# Side-chain replacements in a minibinder against a *Gilliamella apicola* heme-binding protein

The target was a heme-binding protein from *Gilliamella apicola*, possibly represented here by a single domain. Its site comprised a helix, a neighboring strand and the adjoining loops, and the binder had 94 residues. All structures and binding effects described here were computed, and none was measured.

Target sequence: MKQMDNNYSQIVPINISKMVECVTNLLDDITRQDNNRGIAVAIVDSYGELLVFVAHPYCYPLPRKIAIRKAYTAAILRRGTDLVEQEVKMGNLNLIALNDHNLIASTGGIPIEFDHKVIGGIGVSGLSAQEDLTIAKQLLTLFNDSGLFSKV

Starting binder: GAVDRVVLRLRRPEPANESADQPGIFVLVRLQLPDGPPVVLAIILRGRRLRVTADPNAEVVSAEIVRAERSDGRITYTVVIELEPSDAARRRRR

The two are predicted to dock like this:
């Protein structure tokens, strides 16, 4: 019986250079399809601290801030910000009462889940709500396909 | 360590013509150095023009594009950044 697999189920430290490469590859593909769109992407760790932020220089200031808040919210509340948005609309969550100004109930953030844990969050802003969410999901798929997260 | 080396690969669309500046890309990364507090790097790449700053725990010694590889309508720049502890970080190292 292999005790190592069961005793120490730890995540290998994230390769930041590979994470940056994944993000820039994805943004490059989007730019080639639509040259006028400014997009911001933020990735945070499980404490909501920023790991990587990438933006087009022409991305407006507000989408940059919103991308960071979406990533933070998805990591801290451990669920998609589209779900958080619905919870707020239905009266099932009061963000004001939480008194955390980094939280936002706006679609386009998803948790990064690995080995049944939320280890971070991705936030995308600059396009429509559904486009932002689609890009976030594509990025997570790319992270997983690239082997960015692994066990020791 | 006293000097750390960071390698990043930044993928960019190939310019439309010989004189066009690409719109550029802004990248911000938070790095945990082996023997020090975390550092934030801010990187701006526009065409071949590279600008890198570090904060708060390191200063940039050098930043270079060491390779530019063209493939399938894209250019991948390999960027090497050398860092050393800032004055504040050096004061805390005893």
């Amino acid at each position: 019986m292999k005790q190592m697999d069961n005793n120490y189920s730890q995540i290998v430290p994230i390769n930041i250079s590979k994470m940056v490469e994944c993000v820039t590859n994805l943004l490059d593909d989007i730019t080639r399809q639509d040259n006028n769109r400014g997009i911001a992407v933020a990735i945070v760790d499980s404490y909501g601290e920023l790991l990587v932020f990438v933006a087009h220089p022409y991305c407006y200031p507000l989408p940059r801030k919103i991308a960071i808040r979406k990533a933070y919210t998805a990591a801290i509340l451990r669920r998609g910000t589209d779900l958080v948005e619905q919870e707020v609309k239905m009266g099932n969550l009061n963000l004001i009462a939480l008194n955390d100004h980094n939280l936002i109930a706006s679609t386009g953030g998803i948790p990064i889940e690995f080995d049944h844990k939320v280890i971070g969050g991705i936030g995308v802003s600059g396009l429509s709500a559904q486009e932002d969410l689609t890009i976030a999901k594509q990025l997570l798929t790319l992270f997983n396909d690239s082997g960015l997260f692994s066990k020791v | 360590g006293a000097v750390d080396r960071v390698v990043l690969r930044l993928r960019r669309p190939e310019p439309a013509n010989e004189s066009a500046d690409q719109p550029g890309i802004f990248v911000l990364v938070r790095l945990q150095l082996p023997d020090g507090p975390p550092v934030v790097l801010a990187i701006i790449l526009r065409g071949r023009r590279l600008r890198v700053t570090a904060d708060p725990n390191a200063e940039v010694v050098s930043a270079e594009i060491v390779r530019a590889e063209r493939s399938d309508g894209r250019i991948t720049y390999t960027v090497v950044i050398e860092l050393e502890p800032s004055d504040a970080a050096r004061r805390r190292r005893r």

Initially, the binder's first strand lay along the target helix from Ser17 to Asn25, while its second formed backbone hydrogen bonds with target Leu51, Phe53 and Ala55. Each design was made from, and compared with, the current lead, beginning with this starting binder.

## Arginine 74 to glutamate

Replacing arginine 74 with glutamate was strongly disfavored by the calculation. The arginine had formed salt bridges with target Asp28 and Asp29, despite lying near target Arg32. Glutamate made no steady contact, probably because the aspartates repelled it.

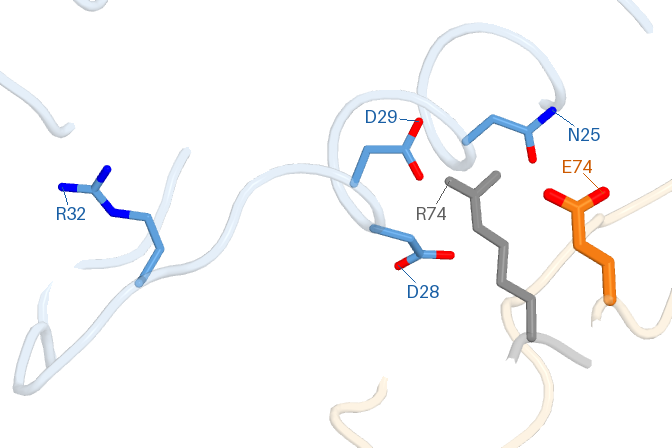
Arginine 74 to glutamate beside target Asn25, Asp28, Asp29 and Arg32, with the old side chain gray, the new one orange and target residues blue. Throughout, dashed lines are the polar contacts of just the one model drawn; the discussion ignores those that don't recur across predictions.

## Alanine 16 to lysine and leucine 41 to valine

Changing alanine 16 to lysine and leucine 41 to valine improved the modelled interface, and this design became the current lead. Neither position touched the target steadily before or after, so any effect was presumably indirect. Elsewhere, binder Arg11 gained a salt bridge with target Asp28, and binder Leu8 reached target Val20.

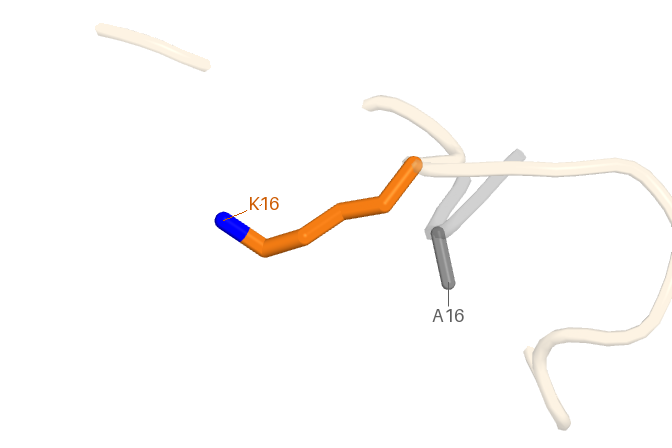
Alanine 16 to lysine, with no target residue close enough to draw.

## Leucine 10 to valine and isoleucine 25 to valine

With leucine 10 to valine and isoleucine 25 to valine, predicted affinity was essentially unchanged, and neither was retained. Val10 rested against target Thr24 as leucine had, whereas Val25 only grazed target Val54, against which isoleucine had packed. New hydrogen bonds from the backbone of binder Arg9 may have offset the losses, which included Arg11's bridge to target Asp28.

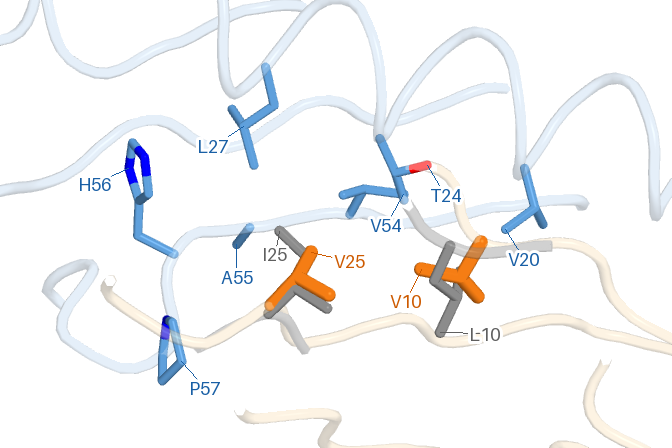
Leucine 10 to valine and isoleucine 25 to valine, with target residues including Val20, Thr24 and Val54.

## Leucine 8 to lysine

Leucine 8 to lysine was computed to be highly unfavorable. Leucine had packed against target Ser17 and Val20, and the variant could not be placed reliably on the target. A charge was plausibly ill suited to this partly hydrophobic patch.

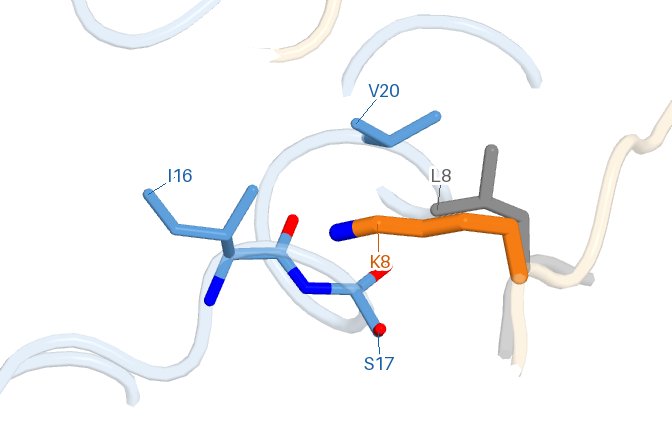
Leucine 8 to lysine, overlaid on the earlier pose, near target Ile16, Ser17 and Val20.

## Arginine 9 to valine

Predicted affinity was lower for arginine 9 to valine. Valine still lay against target Glu21 but could not reproduce arginine's salt bridge with it. Binder Arg11 also lost its bridges to target Asp28 and Asp29, suggesting a wider loosening along the helix.

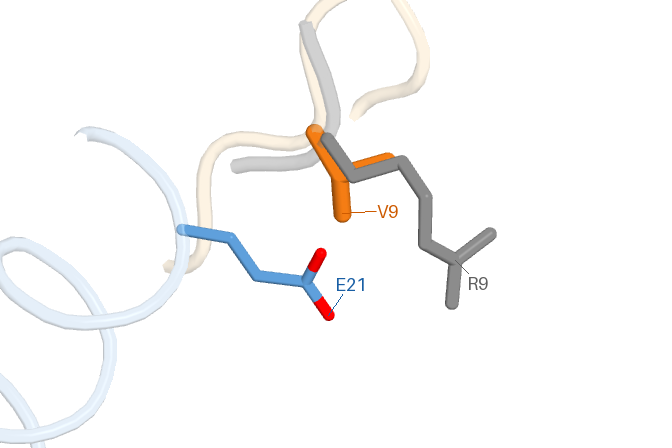
Arginine 9 to valine beside target Glu21.

## Valine 7 to glycine and arginine 11 to tryptophan

Together, valine 7 to glycine and arginine 11 to tryptophan made the modelled interface deteriorate sharply. Gly7 kept the backbone hydrogen bond to target Ser17. Trp11 covered target Thr24, Asn25 and Asp28, but lacked arginine's hydrogen bond to Asn25 and its bridges to both aspartates. Either the missing charge or glycine's flexibility could have been responsible.

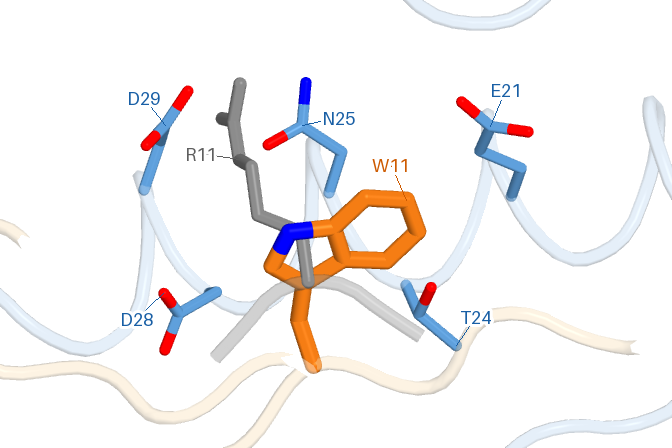
Arginine 11 to tryptophan among target Glu21, Thr24, Asn25, Asp28 and Asp29.

## Lysine 16 to alanine

Reverting lysine 16 to alanine was disfavored by the calculation. Because Val41 remained, this indicated that lysine had contributed to the earlier gain. Neither residue touched the target steadily, leaving the cause unclear.

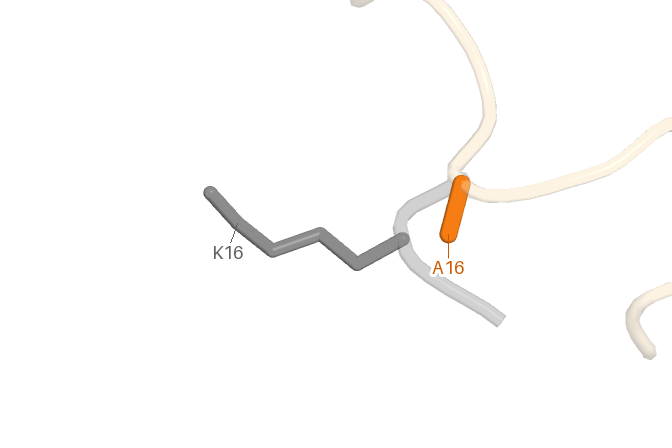
Lysine 16 to alanine, with no target residue within drawing range.

## Arginine 11 to glutamine and glycine 24 to serine

Arginine 11 to glutamine with glycine 24 to serine gave much lower predicted affinity. Gln11 hydrogen-bonded to target Asn25 but, being neutral, could not form salt bridges with Asp28 and Asp29. Ser24 packed against target Pro57, which glycine had only brushed. The lost bridges offered a likely explanation, although the two effects were not separated.

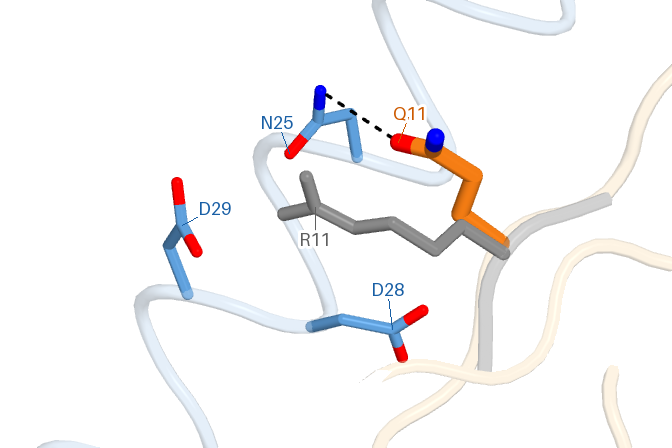
Arginine 11 to glutamine near target Asn25, Asp28 and Asp29.

## Isoleucine 25 to leucine

The calculation favored isoleucine 25 to leucine, which was carried into the current lead. Packing moved from target Val54 to Pro57, while binder Arg11 gained hydrogen bonds to target Thr24 and Asn25 and packing against Asp28. Moving the side-chain branch away from the backbone may have let the binder settle better against the helix.

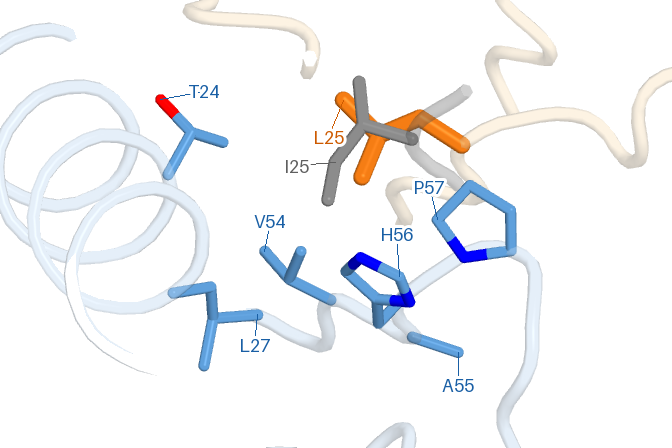
Isoleucine 25 to leucine, with target residues including Thr24, Val54 and Pro57.

## Leucine 8 to glutamine and lysine 16 to histidine

Combining leucine 8 to glutamine with lysine 16 to histidine was computed to be very unfavorable. Where leucine had packed on target Ser17, Gln8 added hydrogen bonds and also touched Val20. His16, like lysine, made no steady contact. Binder Arg11 lost contacts with target Thr24 and Asp28, and the new hydrogen bonds evidently did not compensate.

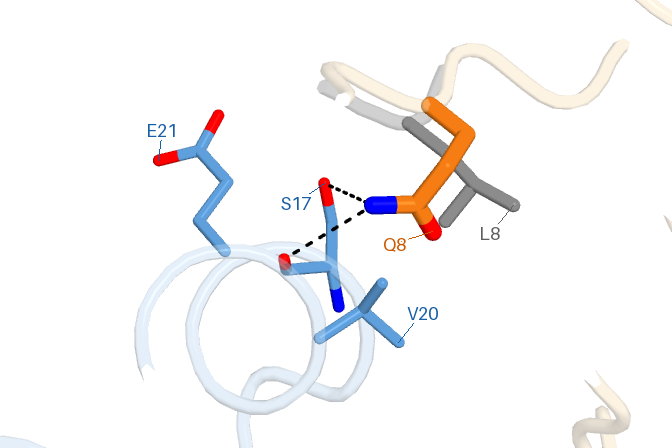
Leucine 8 to glutamine beside target Ser17, Val20 and Glu21.

## Leucine 28 to glutamate

The modelled interface deteriorated with leucine 28 to glutamate. The backbone pairing with target Phe53 survived, but packing against that residue disappeared, as did binder Arg30's salt bridge to target Asp45. A negative charge may have been poorly accommodated beside the aromatic ring.

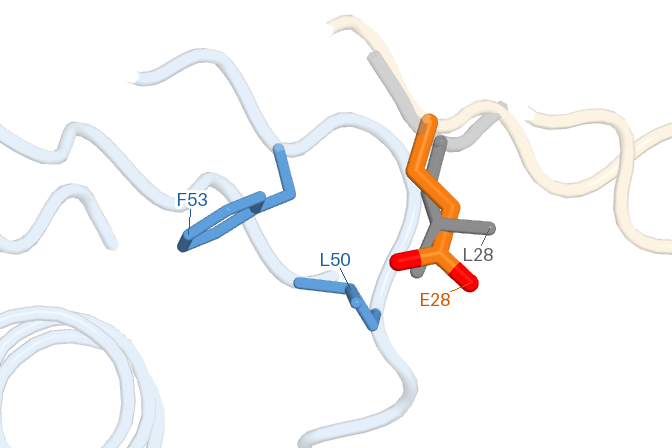
Leucine 28 to glutamate near target Leu50 and Phe53.

## Arginine 9 to lysine and arginine 74 to isoleucine

Predicted affinity was far lower after changing arginine 9 to lysine and arginine 74 to isoleucine. Lys9 touched target Glu21 but, although positive, did not keep the salt bridge. Ile74 merely packed against target Asp28, forfeiting the bridges to both aspartates. Ion pairs were thus lost at both positions, and either loss could have dominated.

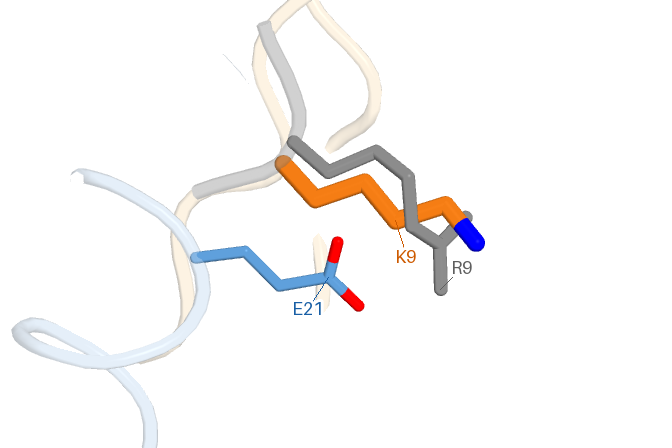
Arginine 9 to lysine beside target Glu21.

## Proline 23 to isoleucine and phenylalanine 26 to lysine

The calculation strongly disfavored proline 23 to isoleucine together with phenylalanine 26 to lysine. No dependable binding arrangement emerged. Pro23 had rested on target Pro57 and Tyr58, while Phe26 had packed on target Phe53 and paired with the Ala55 backbone. Losing these ring contacts, and perhaps bringing lysine near target Arg64, could explain the result.

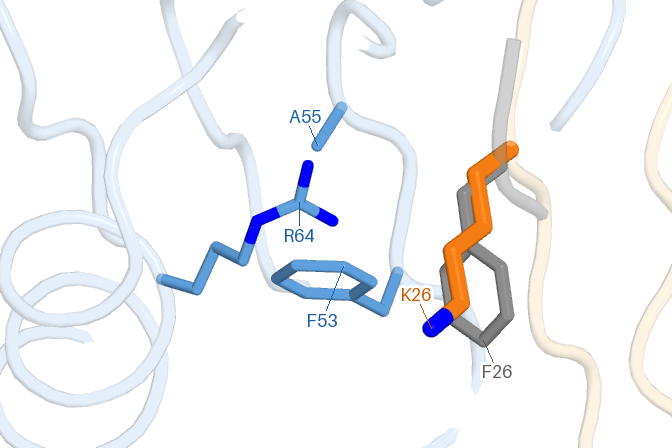
Phenylalanine 26 to lysine with target Phe53, Ala55 and Arg64.

## Arginine 9 to valine and arginine 74 to leucine

Pairing arginine 9 to valine with arginine 74 to leucine greatly lowered predicted affinity. Val9 again touched target Glu21 without a salt bridge, and Leu74 left both aspartates and only skimmed target Arg32. Nonpolar side chains appeared to be poor substitutes on this acidic helix face.

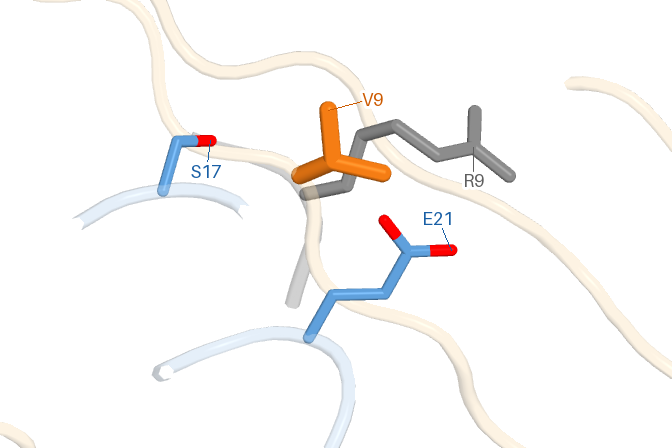
Arginine 9 to valine near target Ser17 and Glu21.

## Leucine 28 to glutamine and proline 56 to asparagine

Leucine 28 to glutamine with proline 56 to asparagine was computed to be favorable, and both entered the current lead. Gln28 kept the backbone bond to target Phe53 but gave up leucine's packing, and binder position 56 remained without steady contact. The contacts did not explain the gain. Since glutamate had lost the same packing, its charge may have been the earlier liability, though Asn56 could also account for the difference.

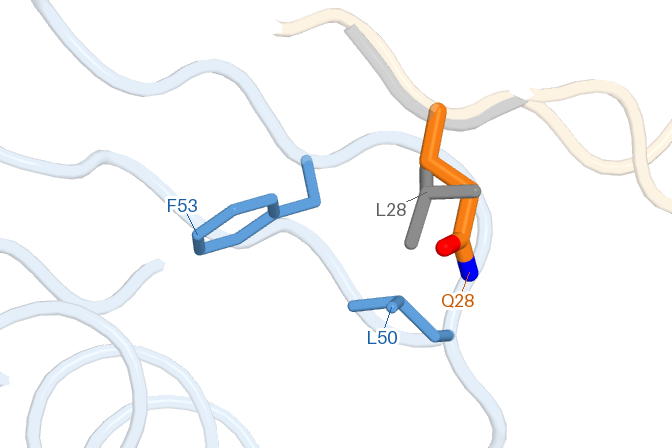
Leucine 28 to glutamine near target Leu50 and Phe53.

## Valine 27 to glycine

With valine 27 to glycine, the modelled interface deteriorated markedly. Valine had packed against target Val20 and Val54, spanning helix and strand. Without it the binder adopted a different pose, with Gly27 only just reaching target Gln33, suggesting that valine was a hydrophobic anchor.

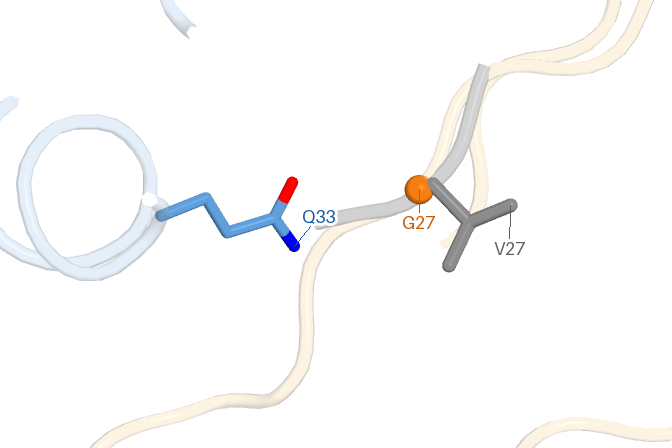
Valine 27 to glycine, with the old binder overlaid on the new pose, near target Gln33.

## Glycine 24 to phenylalanine

Glycine 24 to phenylalanine was heavily disfavored by the calculation. Like glycine, the ring made only glancing contact around target Pro57, while binder Arg11 lost its contacts with target Thr24. The loop may have needed glycine's backbone freedom, which would also fit the earlier serine design.

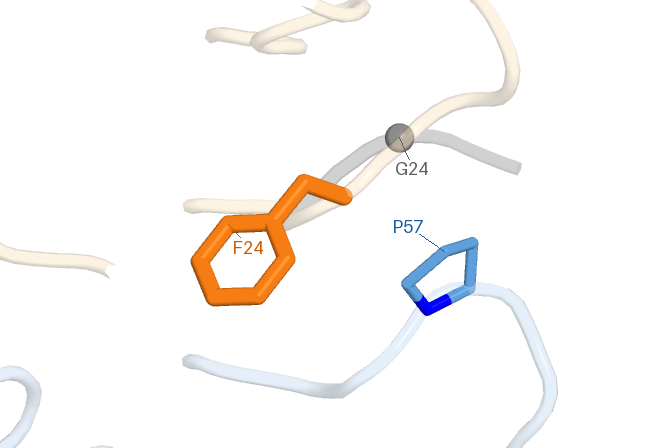
Glycine 24 to phenylalanine beside target Pro57.

## Leucine 25 to arginine and arginine 30 to histidine

Leucine 25 to arginine and arginine 30 to histidine together produced much lower predicted affinity. Arg25 formed a salt bridge with target Asp28, where leucine had made only light contacts nearby. His30 kept the backbone pairing with target Leu51 but lost arginine's bridges to Asp45 and Glu49. The pose shifted and binder Arg11 lost helix contacts, possibly because Arg25 competed for the same surface.

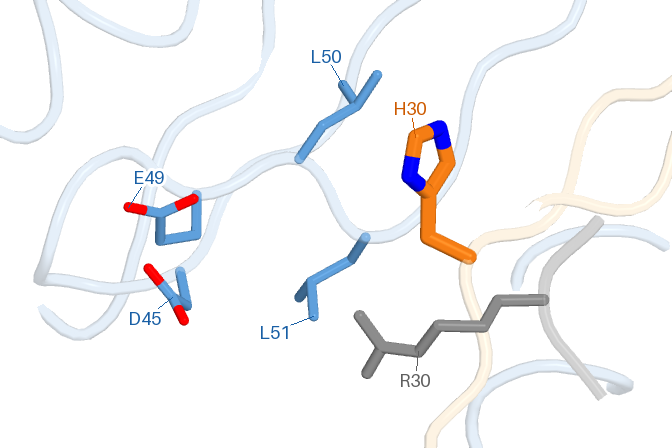
Arginine 30 to histidine among target Asp45, Glu49, Leu50 and Leu51.

## The final design and the target's preferences

The best design overall carried Lys16, Leu25, Gln28, Val41 and Asn56. Its interface was modelled with confidence, and its predicted affinity was far higher than the starting binder's.

Final binder: GAVDRVVLRLRRPEPKNESADQPGLFVQVRLQLPDGPPVVVAIILRGRRLRVTADNNAEVVSAEIVRAERSDGRITYTVVIELEPSDAARRRRR

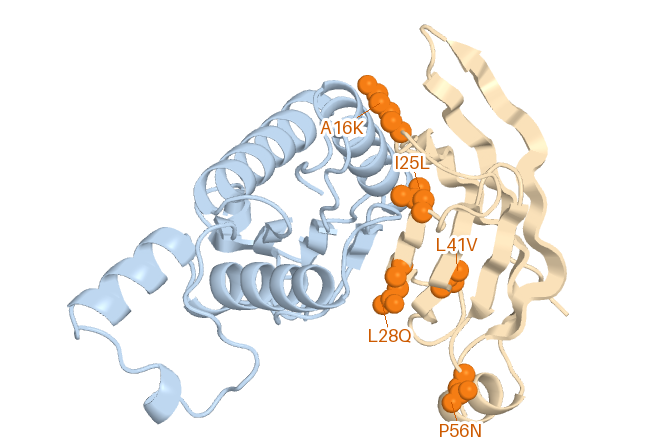
The final complex, with the target pale blue, the binder pale orange and side chains differing from the start as orange spheres.

The predictions favored a binder strand paired with the backbone of target Leu51, Phe53 and Ala55, supported by nonpolar side chains: Val27 against target Val20 and Val54, Leu8 beside the helix, and probably Phe26 on target Phe53 and Pro23 on target Pro57 and Tyr58. Around this core they favored arginines, at binder position 9 for target Glu21 and at 74 for Asp28 and Asp29. Arg11, also near Asp28, and Arg30, facing Asp45 and Glu49, appeared useful too, but were replaced only alongside other residues.

The calculations also preferred lysine at binder position 16, glycine at 24 and leucine at 25, and accepted glutamine at 28. They argued against glutamate at 28 or 74, lysine at 8, bulk at 24, removal of the Val27 side chain and any loss of the arginine salt bridges.